# Side-chain recognition between a nanobody and ribosomal protein bS6

The target, small ribosomal subunit protein bS6: MRKYEMMVIIDPELKEEEIKNNIEKLKGIINKNEKGKIESIDEWGKRELAYEIKRKREGYYVIYYFESEPEILEDLKKELRLNKSFLRGLIVRR

The starting binder, a nanobody (VHH) of 120 residues: EVQLVESGGGVVQPGGSLRLSCAASGFTSIIITMYWYRQAAGIERELIASIGRRGNTTYVDSVKGRFTISRDNSENTMYLQMNSLRAEDTGLYYCAAFVLSADGSDGLYWGQGTLVTVSS

Structure prediction before any mutation:
């Protein structure tokens, strides 16, 4: 298992419940078949976008700290690509 | 494009102190998390401290209480205050940054390292 950090930006115009559902969806992918484990999740919220990137767009930022098998990354990347609720996503190995 | 430059390494006796700096440049970006790693000869590089944009910090047990990480977001600079240094702290110290960039050059960036030698 390897350690990763993932940053996602969720559409800030979604309802709170829908934002939460998307956060949970990524958690579910990470935990799939016990091949990953969440260390922590840091919700920056909308405030962080107005901080340094507000020139273009606001977003709902969420940072995931997790461990997983590498195959989980493919599932995460697919979800981030196909689900339009995610404006941006990035995964790095720690 | 994004560049990280470490400084502050040197030779110090056991019990001494050093302050490392890591300056980031070459960007129109936000730095999500900054890290200090160290690598002793013949050993895998290890993450020793991290600091998030909101000031949340982590430390490995071997440095907790002796090392303090901090960051200045206005200058995109991170520091590592190292006190009560021991021989086992000897190694090459790298900074790294998880960068979000408007131009799509996101990712993890690394400095070239600064050498710390603790010797009696």
């Amino acid at each position: 298992m390897r350690k990763y950090e993932m940053m996602v930006i969720i559409d800030p115009e979604l309802k709170e419940e829908e934002i939460k559902n998307n956060i949970e969806k990524l958690k579910g992918i990470i935990n799939k078949n016990e091949k990953g484990k969440i260390e922590s999740i840091d919700e920056w919220g909308k405030r962080e976008l107005a901080y340094e990137i507000k020139r273009k767009r606001e977003g709902y930022y969420v940072i995931y700290y997790f461990e997983s098998e590498p195959e989980i990354l493919e599932d995460l990347k697919k979800e981030l690509r196909l689900n339009k609720s995610f404006l941006r996503g990035l995964i790095v190995r720690r | 494009e994004v560049q990280l430059v470490e400084s502050g390494g040197g030779v110090v006796q056991p019990g001494g102190s050093l302050r490392l700096s890591c300056a980031a440049s070459g960007f129109t970006s936000i730095i999500i998390t900054m890290y200090w790693y160290r690598q002793a000869a013949g050993i895998e590089r290890e993450l020793i401290a991290s600091i998030g944009r909101r000031g949340n910090t982590t430390y490995v047990d071997s440095v907790k209480g002796r090392f303090t990480i901090s960051r200045d977001n206005s200058e995109n600079t991170m520091y590592l205050q190292m006190n009560s240094l021991r021989a086992e702290d000897t190694g090459l110290y790298y900074c790294a940054a998880f960068v979000l960039s408007a131009d799509g050059s996101d990712g993890l960036y690394w400095g070239q390292g600064t050498l710390v030698t603790v010797s009696s």

The site lies across the target's β-strands, where Met7, Trp44, Tyr61, Ile63, Leu90 and Val92 offer nonpolar surface among the charges of Glu5, Asp42 and Arg88. The nanobody meets it with all three complementarity-determining regions (CDRs). Residues are numbered sequentially along each chain, without an antibody numbering scheme.

Every structure and binding outcome here comes from computation, not from experiment. Each design is compared with the parent sequence, meaning the best one up to that point.

## 1. I30L

Replacing Ile30 in CDR1 with leucine is predicted to be highly advantageous. Both isomers rest against target Trp44, but leucine also reaches target Tyr61, which binder Leu100 ceases to touch. Moving the branch one carbon away from the backbone probably lets the side chain fit this aromatic surface better. The design becomes the parent sequence.

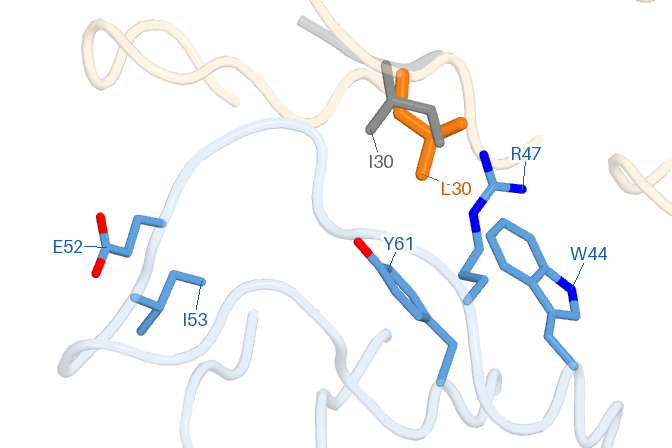
I30L beside target Trp44 and Tyr61, with the old side chain in gray, the new one in orange and target residues in blue. Dashes in these pictures mark polar contacts in a single prediction; the description keeps to bonds found in a majority of the models.

## 2. F98Y

With F98Y in CDR3, predicted affinity falls steeply. Binder Phe98 lies against target Glu5, Met7, Leu90 and Val92, whereas the tyrosine variant cannot be placed reliably. The added hydroxyl may be hard to accommodate in such close, largely nonpolar surroundings. Phenylalanine stays.

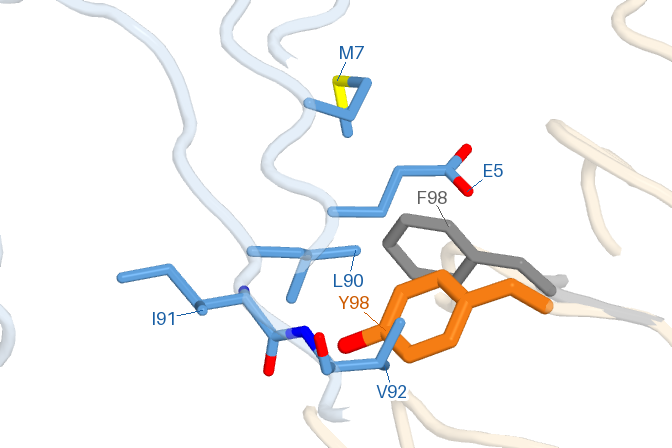
F98Y laid onto the parent's pose, among target Glu5, Met7, Leu90 and Val92.

## 3. I32R

Arginine in place of CDR1 Ile32 is predicted to be severely damaging. Isoleucine occupies a hydrophobic patch formed by target Met7, Trp44 and Ile63. The variant has no dependable binding geometry, plausibly because a long, charged side chain is costly to bury there.

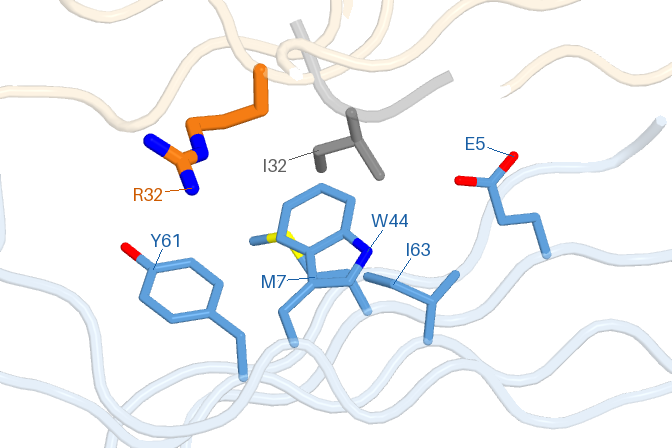
I32R with target Met7, Trp44 and Ile63.

## 4. S101D

Predicted affinity falls sharply when Ser101 in CDR3 becomes aspartate. Serine only grazes target Tyr51 and Arg88, and aspartate keeps just the marginal contact with Tyr51. These contacts do not explain so large a loss.

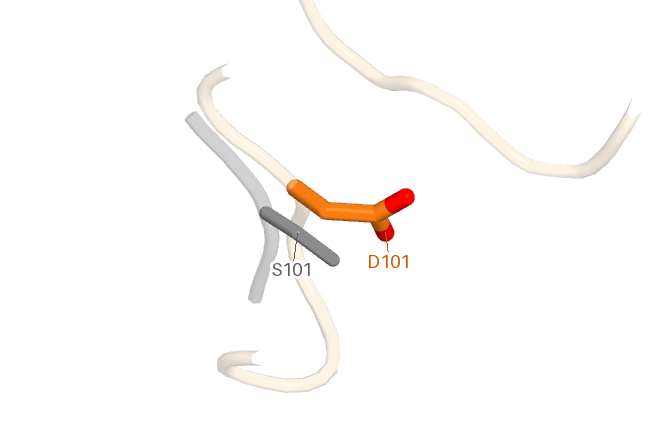
S101D, with no target residue near enough to be drawn.

## 5. G52Q

The CDR2 substitution G52Q is predicted to be strongly damaging. Glutamine settles against target Tyr65, which glycine scarcely reaches, and binder Asp106 gains a hydrogen bond to target Tyr51. Binder Arg53 also moves clear of the like charge on target Arg47. However, binder Leu30 leaves target Tyr61, and binder Arg54 loses its hydrogen bond to the backbone of target Glu43. Making room for a side chain may shift the loops at a cost that outweighs the gains.

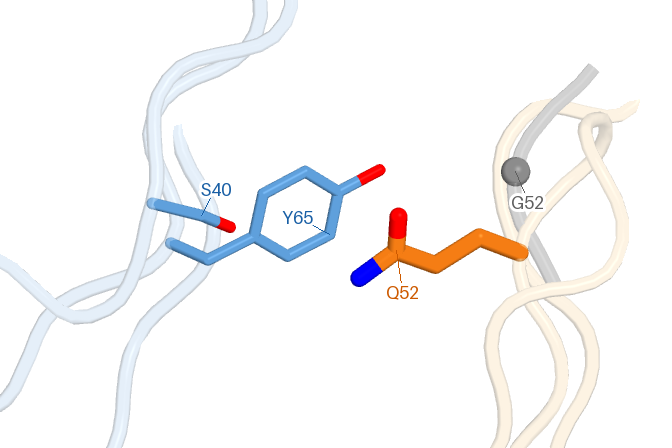
G52Q near target Ser40 and Tyr65.

## 6. I32L

Exchanging CDR1 Ile32 for leucine brings a large fall in predicted affinity. Leucine retains the contacts with target Met7 and Trp44 but loses target Ile63. Hydrophobicity alone seems insufficient for this patch: the same change in branching that helps at binder position 30 apparently spoils the fit here.

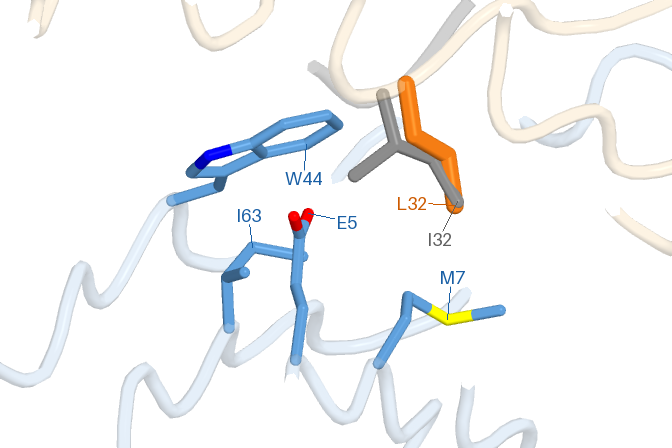
I32L against target Met7, Trp44 and Ile63.

## 7. T33N

T33N, in CDR1, is predicted to be very damaging. In the parent sequence, Thr33 hydrogen-bonds to target Glu5 and Tyr65 while also packing against the glutamate. No convincing complex emerges with asparagine. Although polar, its amide probably cannot reproduce the geometry of threonine's compact hydroxyl.

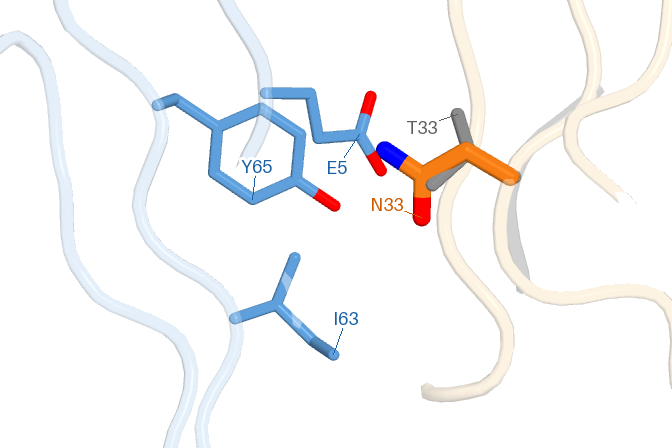
T33N superimposed on the parent's pose, with target Glu5, Ile63 and Tyr65.

## 8. T33K

With lysine at the same binder position, predicted affinity falls far below the parent's. A positive charge might seem a natural partner for target Glu5, yet the variant's placement is uncertain. Lysine is probably too long to replace threonine's short-range bonds to target Glu5 and Tyr65.

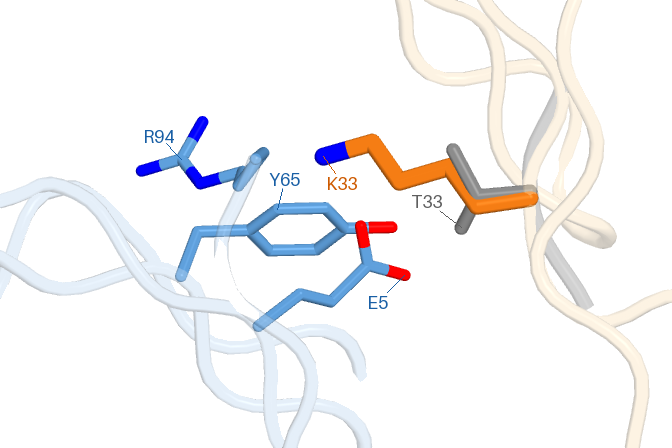
T33K laid onto the parent's pose, near target Glu5, Tyr65 and Arg94.

## 9. L100I

Changing Leu100 in CDR3 to isoleucine is predicted to be damaging. The new residue keeps leucine's contact with target Met7 and adds target Leu90, but binder Leu30 no longer rests on target Trp44. The local gain appears to come at the expense of more useful packing in another loop.

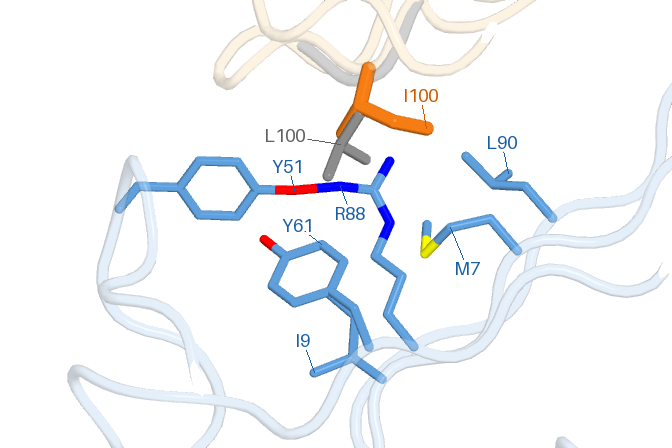
L100I with target Met7, Tyr61 and Leu90.

## 10. Y35H

A steep fall in predicted affinity follows Y35H in CDR1. Binder Tyr35 hydrogen-bonds to target Glu5 and lies against target Arg94, while the histidine variant yields no trustworthy arrangement. The shorter side chain probably cannot span the distance that the tyrosine hydroxyl covers to reach the carboxylate.

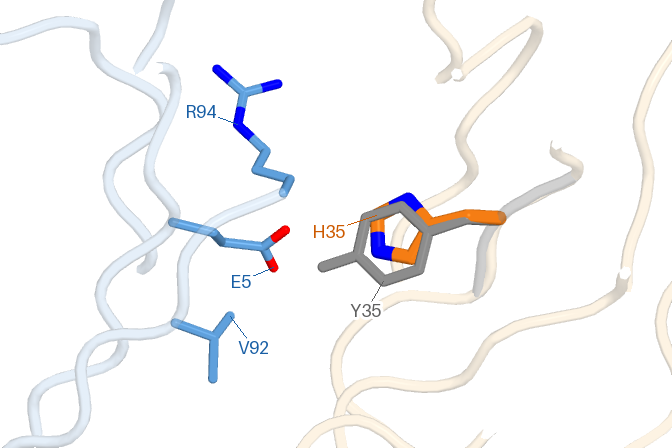
Y35H overlaid on the parent's pose, with target Glu5, Val92 and Arg94.

## 11. D106M

Methionine in place of CDR3 Asp106 is predicted to be highly damaging. Aspartate forms a salt bridge with target Arg88 and touches target Leu90. Methionine could in principle preserve the nonpolar contact but not the charge pair, which may be why this variant finds no well-defined position on the target.

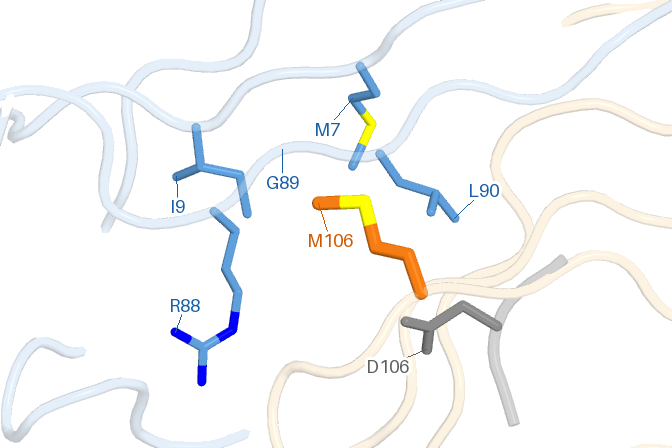
D106M beside target Arg88 and Leu90.

## 12. R53Y

Predicted affinity rises when Arg53 in CDR2 becomes tyrosine. Arginine lies on target Trp44 but brings its positive charge close to target Arg47. Tyrosine preserves the packing with a neutral ring, so relief of repulsion is a likely explanation. The gain comes even though binder Leu30 loses its contact with target Tyr61. This design, I30L/R53Y, becomes the parent sequence.

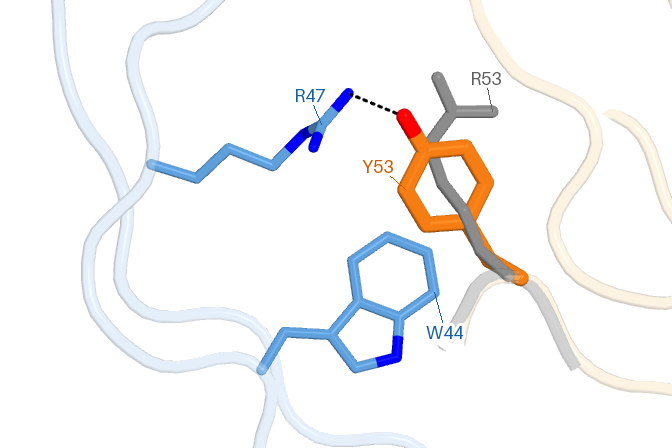
R53Y next to target Trp44 and Arg47.

## 13. T33R

Arginine at CDR1 position 33 is predicted to be severely damaging. It lies against target Glu5 and Tyr65 and keeps a hydrogen bond to the tyrosine. Threonine's hydrogen bond to the glutamate disappears, however, and no salt bridge replaces it. An opposite charge seems to be of little use without the geometry to pair it.

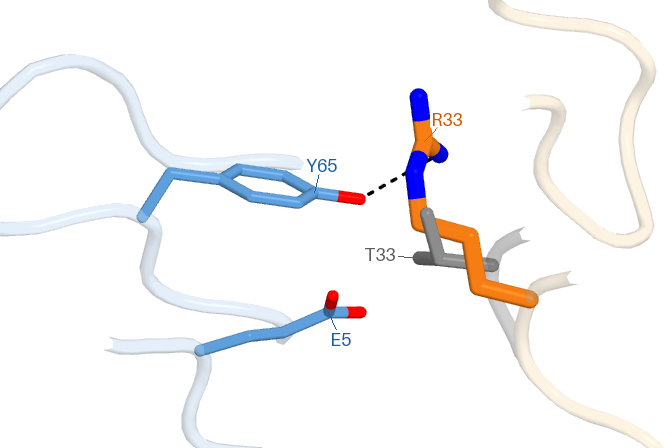
T33R with target Glu5 and Tyr65.

## 14. T33Y

When binder Thr33 becomes tyrosine, predicted affinity falls greatly. The variant cannot be positioned with confidence. Tyrosine retains a hydroxyl but carries it at the far end of a bulky ring, probably well beyond the spot from which threonine bonds to target Glu5 and Tyr65.

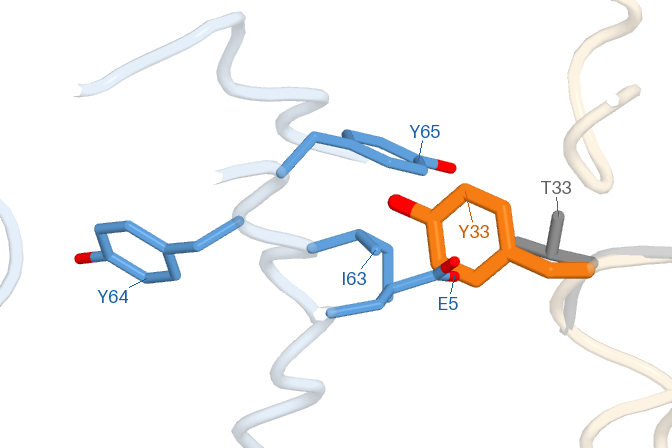
T33Y placed on the parent's pose, among target Glu5, Ile63 and Tyr65.

## 15. Y35W

The CDR1 substitution Y35W is predicted to be damaging. Tryptophan maintains the packing against target Arg94 but loses the hydrogen bond to target Glu5, while binder Leu100 gains contact with target Tyr51. A large ring thus appears to do only part of tyrosine's work.

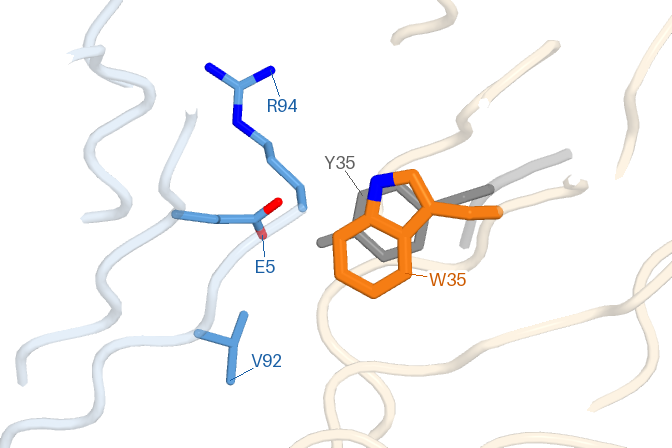
Y35W near target Glu5, Val92 and Arg94.

## 16. F98L

Leucine in place of CDR3 Phe98 causes a large fall in predicted affinity. It still touches target Glu5, Leu90 and Val92 but no longer reaches target Met7. Binder Leu30 regains target Tyr61, and the backbone of binder Ser101 hydrogen-bonds to target Tyr51, without making up the loss. The phenyl ring seems to be needed to span this patch.

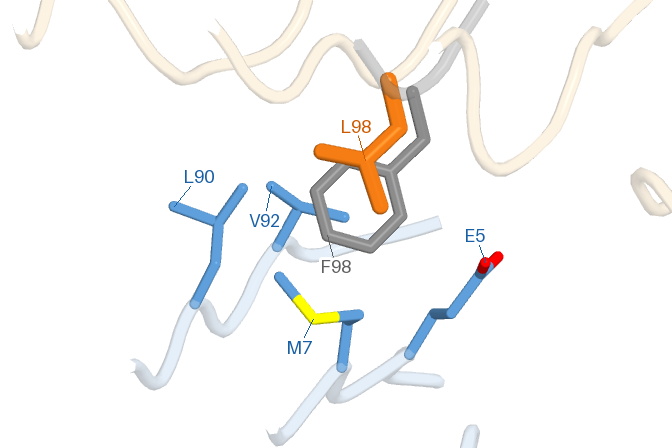
F98L among target Glu5, Met7, Leu90 and Val92.

## 17. L30V

Shortening Leu30 in CDR1 to valine is predicted to be damaging. Leucine packs against target Trp44, which valine only brushes. Valine branches next to the backbone, like the original isoleucine, so both comparisons suggest that this position benefits from bulk carried farther out. Leucine is retained.

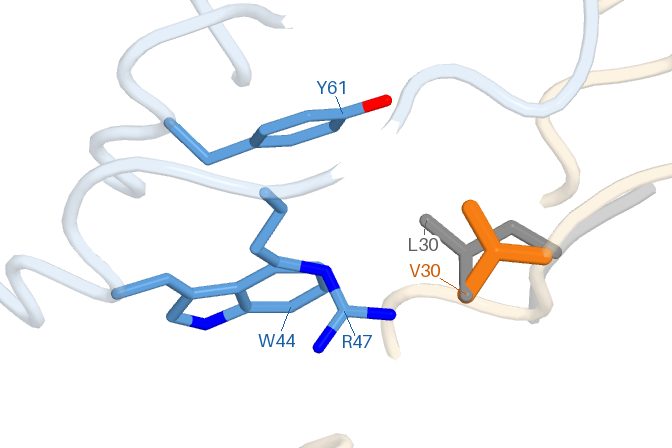
L30V with target Trp44, Arg47 and Tyr61.

## What bS6 asks of a binder

The best design overall is I30L/R53Y: EVQLVESGGGVVQPGGSLRLSCAASGFTSLIITMYWYRQAAGIERELIASIGYRGNTTYVDSVKGRFTISRDNSENTMYLQMNSLRAEDTGLYYCAAFVLSADGSDGLYWGQGTLVTVSS

Its predicted affinity is far above that of the starting nanobody, although confidence in the modelled interface is moderate.

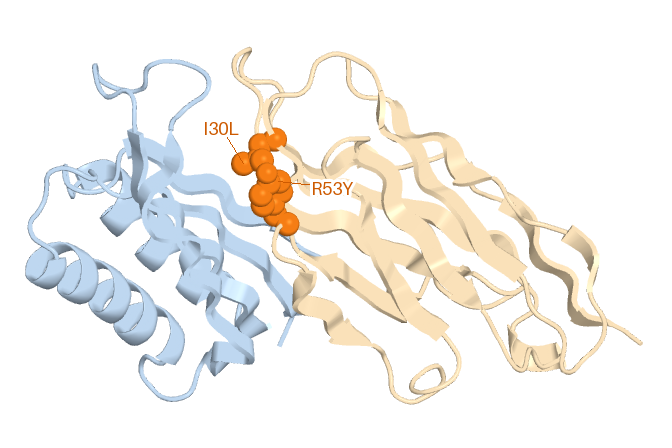
The whole final complex, with the target in pale blue, the binder in pale orange and the I30L/R53Y side chains as orange spheres.

The predictions favor closely fitted hydrophobic side chains over the target's strands. Around target Trp44, they prefer leucine at binder position 30, isoleucine at 32 and a neutral tyrosine at 53, where a positive charge would lie near target Arg47. Binder Phe98 spans target Met7, Leu90 and Val92, with binder Leu100 and Leu108 sharing that surface.

Polar groups appear to need equally exact placement. Binder Thr33 and Tyr35 both hydrogen-bond to target Glu5, and every replacement tried at either position lowers predicted affinity. Binder Asp106 supplies a negative charge for target Arg88. Binder Arg54 pairs with target Asp42 in the model, though no substitution tests its contribution.

The predictions argue against a charge at binder position 32, a hydroxyl on the ring at 98, longer side chains at 33 and loss of the acid at 106. They also favor keeping binder Gly52 and Ser101, despite their marginal contacts. Even an exchange between leucine and isoleucine needs judging position by position, since a new contact in one loop can coincide with a lost one in another.